The target was the DprA winged helix domain-containing protein from the Terrabacteria group.

Target sequence: MYIMLTKCEFGWTEDEMKRVKEDWRAGVPIEETAAALERPALEVFLLIVDLCERGILKERKGSIYGDKAKCG

Starting binder sequence: GEELVAELEALMEELEEMMEEIDDDAPFDESVAELIDQMFRMAIKVVRVFKRIVRKKILSEEEQREMLKKIKKVMKKVFNKMRKAAKNS

All structures and effects described here came from computational modelling, and though plausible, they have not been verified by experiment.

The first step mutated the binder's isoleucine 44 to valine, in helix 2, and methionine 75 to phenylalanine, in helix 3. The predicted effect was positive. The shorter Val44 still met the target's Cys52 and Glu53 but traded Glu59 for Val49, while Phe75 kept the target's Leu46 and added Phe45. The binder's Phe28 and Ile36 also reached the target's Tyr65. Fuller hydrophobic packing may explain the gain, though neither mutation could be credited alone. Both were carried forward.

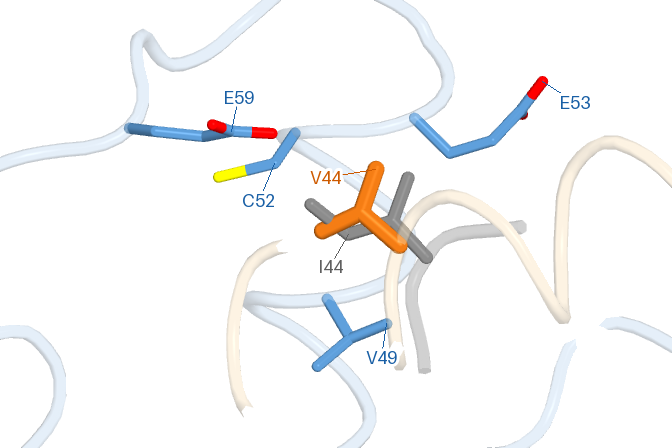
Isoleucine 44 to valine near the target's Val49, Cys52, Glu53 and Glu59, with the old side chain gray, the new one orange and target residues blue. In every panel, a dashed line is a polar contact in that particular model; some don't hold up in repeat predictions, and the text doesn't count them.

The next step changed alanine 86 to leucine in helix 3, and computed binding went down. Like the alanine, Leu86 lay against the target's Tyr65, and it added a backbone hydrogen bond there. However, the binder's Met82 left the target's Phe45, and its Phe40 left the target's Ser63. The extra bulk may have disturbed packing elsewhere, and Ala86 was retained.

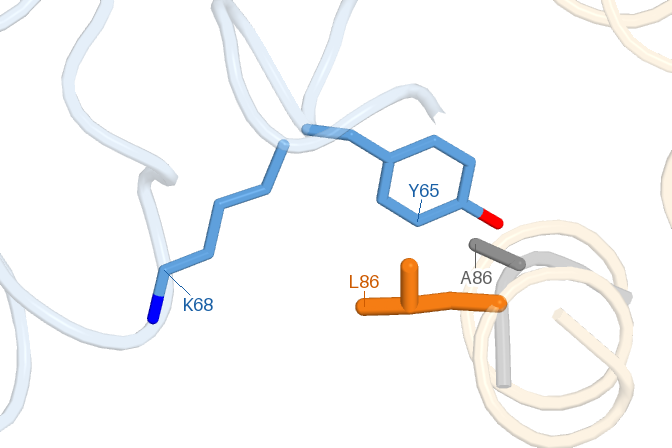
Alanine 86 to leucine, with the target's Tyr65 and Lys68.

Mutating isoleucine 36 to lysine in helix 2, together with arginine 83 to lysine in helix 3, was predicted to be strongly deleterious. Ile36 had rested on the target's Tyr65, whereas Lys36 only grazed Ser63. Lys83 still touched the target's Glu31 but lacked the arginine's salt bridge. The binder's Phe28 and Asp37 also lost contacts with the target's Gly62 to Tyr65 loop, suggesting that a charge at position 36 suited this patch poorly. The pair was discarded.

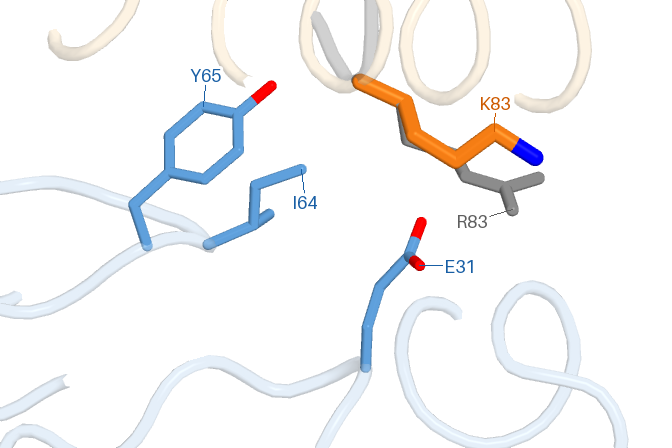
Arginine 83 to lysine, with the target's Glu31, Ile64 and Tyr65.

Lysine 51 to arginine, in helix 2, came with arginine 83 to glutamate and gave a poorer predicted binder. Lys51 had formed salt bridges to the target's Asp50 and Glu53, and Arg51 kept only the latter. Glu83 put a negative charge beside the target's Glu31, where there had been an attraction. Either change could have contributed, and neither was kept.

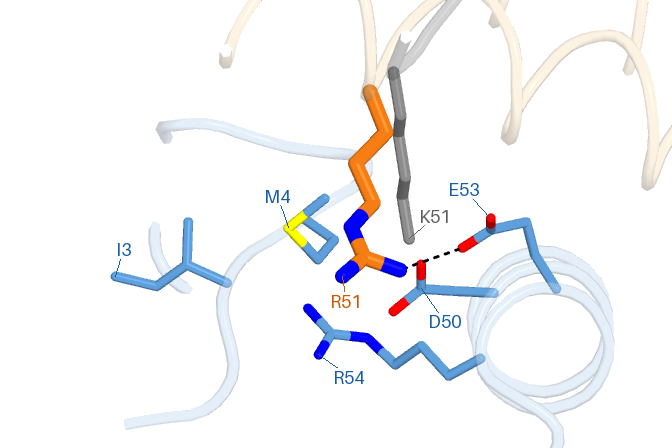
Lysine 51 to arginine among the target's Ile3, Met4, Asp50, Glu53 and Arg54.

Aspartate 29 to asparagine, in the loop before the binder's helix 2, was predicted to be beneficial. Asp29 had only brushed the target's Cys71, and Asn29 made no lasting contact with the target, so the contacts did not explain the gain. Asn29 became part of the best design so far.

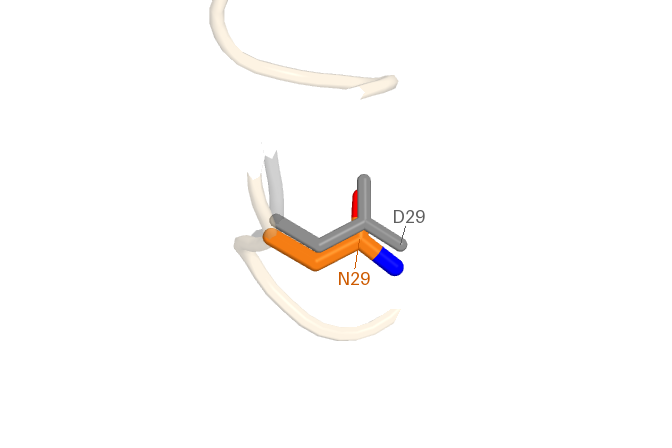
Aspartate 29 to asparagine, with no target residue close enough to be drawn.

The following step paired arginine 83 to leucine with lysine 87 to arginine, both in helix 3. It was predicted to destabilize the complex. Leu83 touched the target's Glu31 and Ile64 but could not form a salt bridge, while Arg87 preserved the lysine's bridge to Glu31. The binder's Phe79 also slipped off the target's Ile30. Either loss may have mattered, and the mutations were dropped.

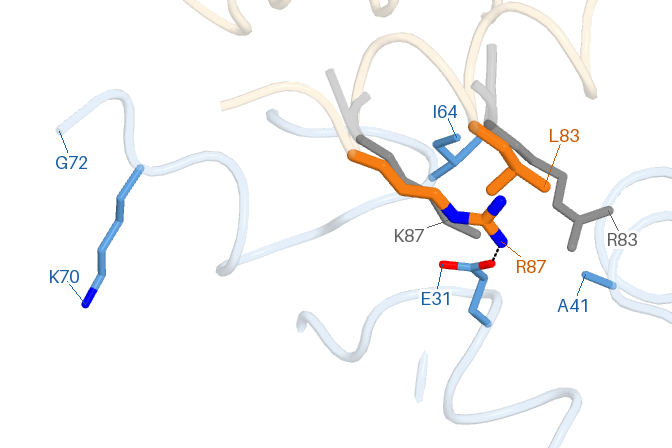
Arginine 83 to leucine and lysine 87 to arginine, with the target's Glu31, Ala41, Ile64, Lys70 and Gly72.

When isoleucine 36 to leucine was combined with lysine 87 to arginine, the predicted effect was negative. Both substitutions were conservative: Leu36 stayed on the target's Tyr65, and Arg87 stayed paired with the target's Glu31. The only contact lost was a hydrogen bond from the binder's Asp37 to the target's Ser63, hinting that the fit along this loop was sensitive to side-chain shape. Neither was adopted.

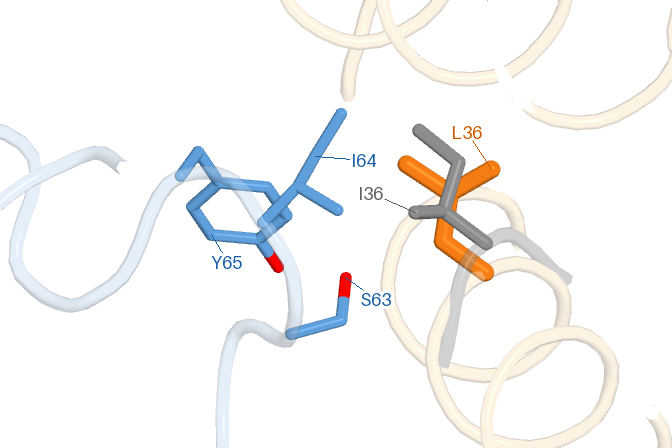
Isoleucine 36 to leucine beside the target's Ser63, Ile64 and Tyr65.

Alanine 33 to glutamate, in helix 2, was tried next with lysine 87 to arginine. Computed binding fell sharply. Ala33 had sat lightly against the target's Tyr65, while Glu33 only skimmed Gly62 and Ala69. Arg87 again held its salt bridge, but the binder's Asp37 and Phe40 both lost contact with the target's Ser63. A larger, charged residue may have fitted poorly against the loop, although its effect was not isolated. The best design so far was unchanged.

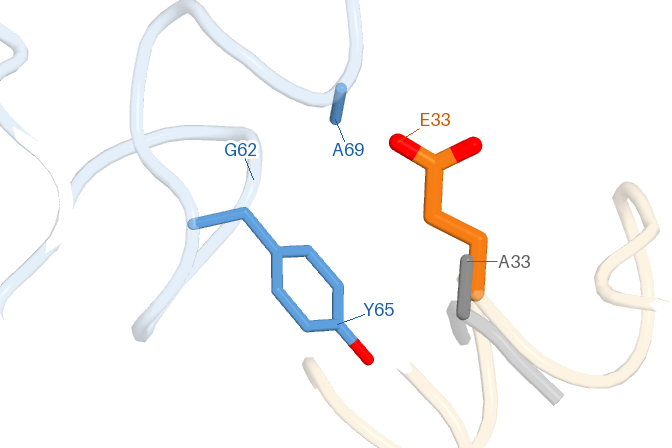
Alanine 33 to glutamate near the target's Gly62, Tyr65 and Ala69.

Two mutations in helix 2, phenylalanine 40 to tryptophan and valine 47 to isoleucine, produced a much poorer predicted binder. Phe40 had occupied a largely hydrophobic site formed by the target's Trp24, Phe45, Ile48, Val49, Cys52 and Ser63. Trp40 lost Cys52 and Ser63 and reached Glu59, while Ile47 kept the valine's partners. The binder shifted, pulling its Ile36 and Asp37 away from their contacts on the target's loop. The larger ring probably did not fit, and the pair was set aside.

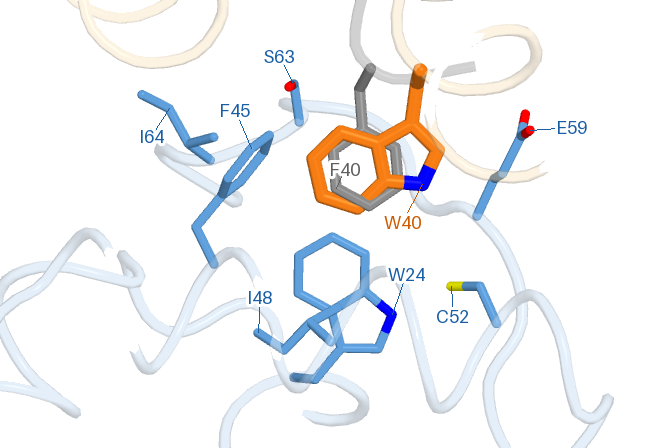
Phenylalanine 40 to tryptophan, with the target's Trp24, Phe45, Ile48, Cys52, Glu59, Ser63 and Ile64.

Isoleucine 36 to phenylalanine, with phenylalanine 79 to isoleucine in helix 3, was predicted to be deleterious. Phe36 maintained contact with the target's Tyr65. Phe79 had spanned the target's Ile30, Ala41, Leu42, Phe45 and Ile64, but Ile79 fell short of Ile30 and Ile64. Incomplete filling of this hydrophobic patch was a plausible cause, and both original residues stayed.

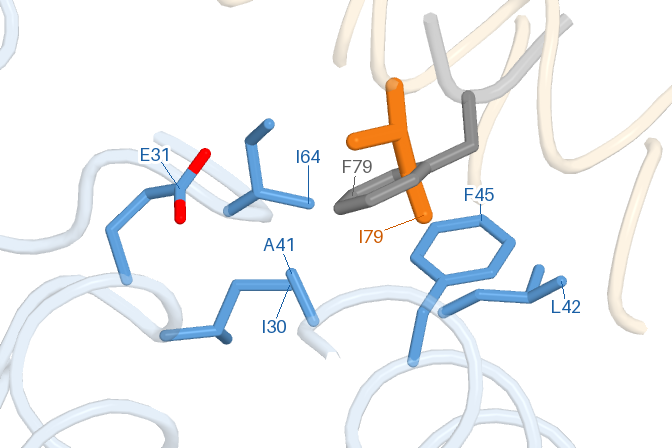
Phenylalanine 79 to isoleucine, with the target's Ile30, Glu31, Ala41, Leu42, Phe45 and Ile64.

Another step changed phenylalanine 40 to methionine and phenylalanine 79 to leucine, with a strongly negative predicted effect. Met40 retained only the target's Trp24, Phe45 and Val49, and Leu79 only Ala41 and Leu42. The binder moved, and its Asp37 lost hydrogen bonds to the target's Gly62 and Ser63. Hydrophobicity alone was apparently no substitute for the shape of the rings. These mutations were not kept.

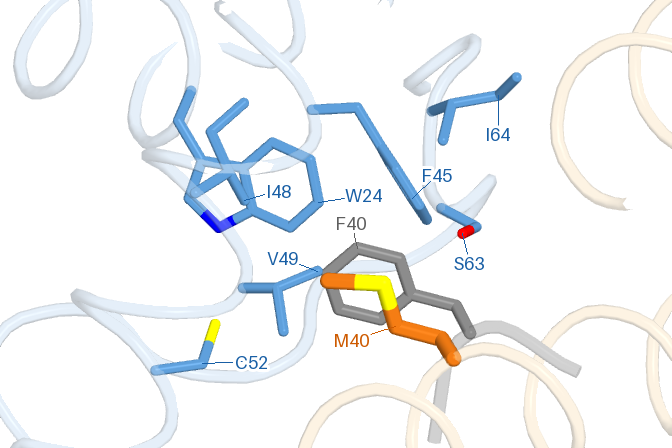
Phenylalanine 40 to methionine among the target's Trp24, Phe45, Ile48, Val49, Cys52, Ser63 and Ile64.

With phenylalanine 28 to leucine, in the binder's loop, and phenylalanine 75 to tyrosine, computed binding went down. Leu28 kept the target's Tyr65 but no longer reached Ala69. Tyr75 met the target's Phe45 and Leu46 as before, now bringing a polar hydroxyl to a nonpolar surface. The binder's Asp37 also lost a hydrogen bond to the target's Ser63. The cause could not be assigned to one mutation, and both phenylalanines remained.

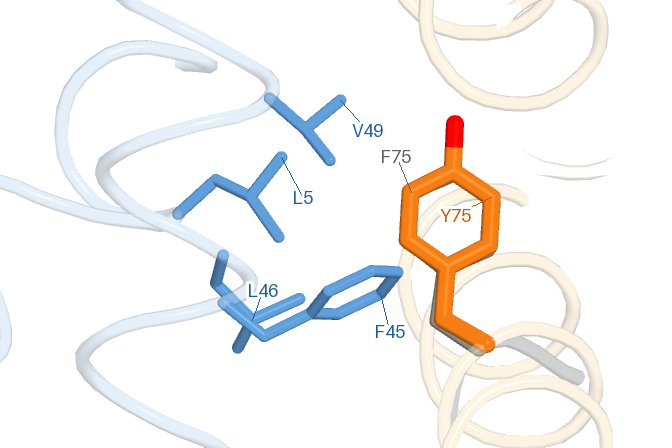
Phenylalanine 75 to tyrosine near the target's Leu5, Phe45, Leu46 and Val49.

Alanine 43 to histidine and lysine 51 to arginine, both in helix 2, were predicted to stabilize the complex. Ala43 had touched only the target's Val49, and the histidine ring also reached Phe45, which the binder's Phe75 gave up. This time Arg51 held salt bridges to both Asp50 and Glu53 of the target, and it leaned on Arg54 despite their like charges. The binder's Ala33 gained a backbone hydrogen bond to the target's Tyr65, and its Ile36 reached the target's Ile64. Since Arg51 had earlier been part of an unfavorable pair, its value was uncertain or depended on context. Both mutations entered the best design so far.

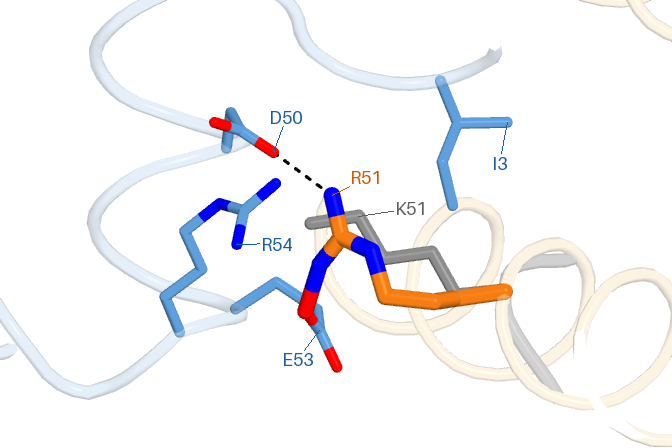
Lysine 51 to arginine, with the target's Ile3, Asp50, Glu53 and Arg54.

Phenylalanine 40 to aspartate, made alone, was predicted to destabilize the complex severely. All the ring's hydrophobic contacts disappeared, leaving a hydrogen bond to the target's Ser63. The binder shifted, and its Ala33 and Ile36 lost their newly gained contacts. This step isolated the importance of Phe40, which was retained: a short, charged side chain probably left the site both unfilled and chemically mismatched.

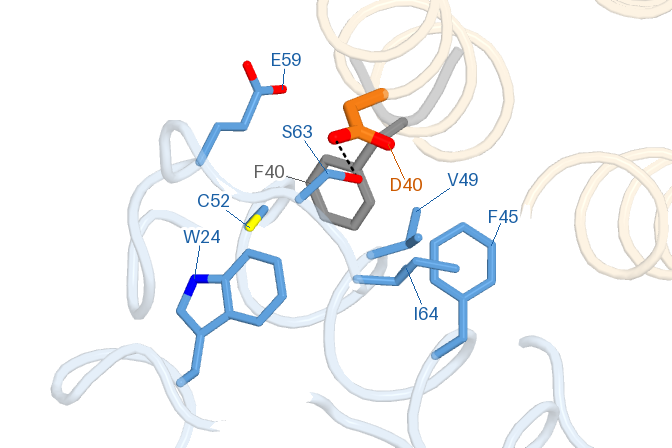
Phenylalanine 40 to aspartate, with the target's Trp24, Phe45, Val49, Cys52, Glu59, Ser63 and Ile64.

In helix 3, lysine 69 to arginine plus arginine 83 to glutamate was predicted to be neutral. Neither residue at position 69 engaged the target consistently. Glu83 again replaced a salt bridge with a like charge near the target's Glu31, yet with no clear cost. That exposed bridge may therefore have been dispensable here, which cautioned against blaming position 83 alone for earlier losses. The pair was not carried forward.

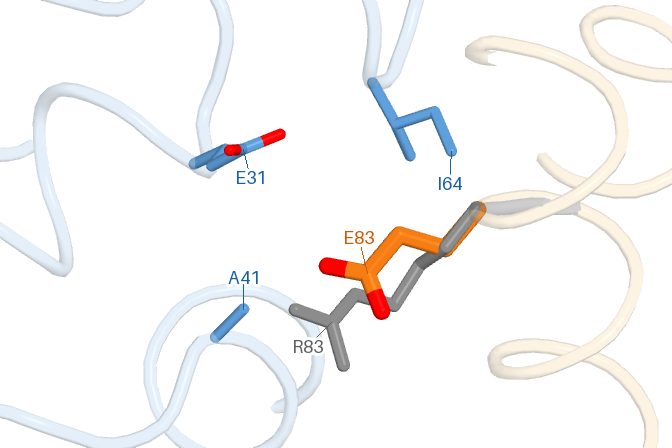
Arginine 83 to glutamate near the target's Glu31, Ala41 and Ile64.

Alanine 33 to isoleucine, joined by lysine 76 to tryptophan in helix 3, gave a poorer predicted binder. Ile33 touched the target's Ala69 but lost the alanine's packing and backbone hydrogen bond with Tyr65. The binder's Asp37 also lost hydrogen bonds to the target's Ser63 and Tyr65. Trp76 simply kept the lysine's contact with the target's Leu42. As with glutamate, added bulk at position 33 may have held the loop away, and neither mutation was retained.

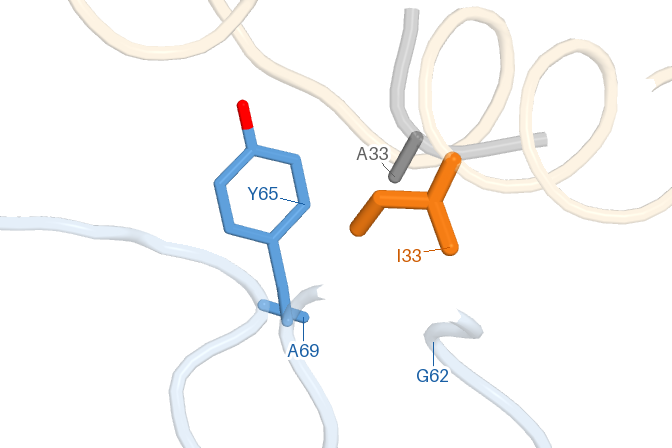
Alanine 33 to isoleucine beside the target's Gly62, Tyr65 and Ala69.

Histidine 43 to glutamine with phenylalanine 79 to leucine was predicted to be highly deleterious. Gln43 kept the target's Phe45 but lost Val49, and Leu79 lost the target's Ile30 and Ala41. The binder's Phe28 and Ala33 also came away from the target's Tyr65. Removing both rings probably thinned the hydrophobic packing, and the pair was discarded.

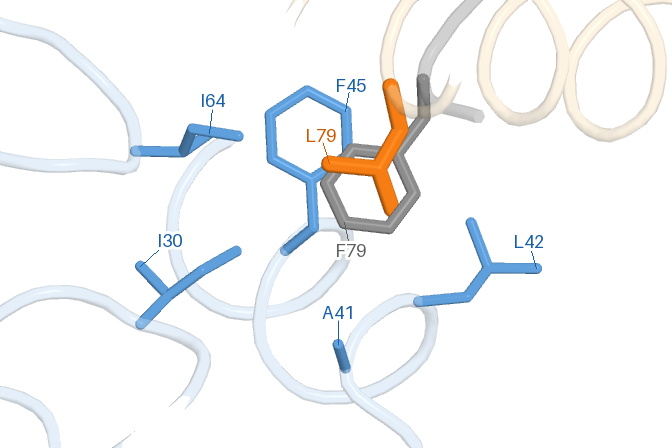
Phenylalanine 79 to leucine, with the target's Ile30, Ala41, Leu42, Phe45 and Ile64.

The best design overall carried Asn29, His43, Val44, Arg51 and Phe75. It was a far better predicted binder than the starting design, and its interface was modelled with confidence.

Final binder sequence: GEELVAELEALMEELEEMMEEIDDDAPFNESVAELIDQMFRMHVKVVRVFRRIVRKKILSEEEQREMLKKIKKVFKKVFNKMRKAAKNS

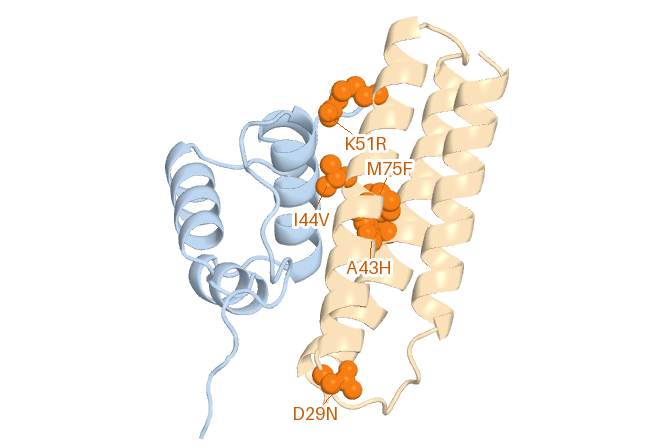
The final complex, with the target pale blue, the binder pale orange and the side chains that differ from the start as orange spheres.

Against this target, the predictions favored phenylalanine at binder positions 40 and 79, the first filling the site around the target's Trp24, Phe45 and Val49, and the second spanning the patch from Ile30 to Ile64. Every design that replaced either had lower computed binding, though only position 40 was tested alone. Around them, the favored binder had His43, Val44 and Phe75 covering the target's Phe45, Leu46, Val49 and Cys52, each introduced as part of a pair.

Along the target's Gly62 to Tyr65 loop, the predictions favored a small Ala33, hydrophobic Phe28 and Ile36, and a hydrogen-bonding Asp37 on the binder. They also favored the uncharged Asn29, for reasons the contacts did not reveal. Positive binder residues complemented the acidic edges, with position 51 facing the target's Asp50 and Glu53, and positions 83 and 87 facing Glu31, although the charge at 83 appeared negotiable. The changes to avoid, by these predictions, were charge or altered ring size at 40, aliphatic side chains at 79, extra bulk at 33 or 86, and substitutions at 36, especially a charged one.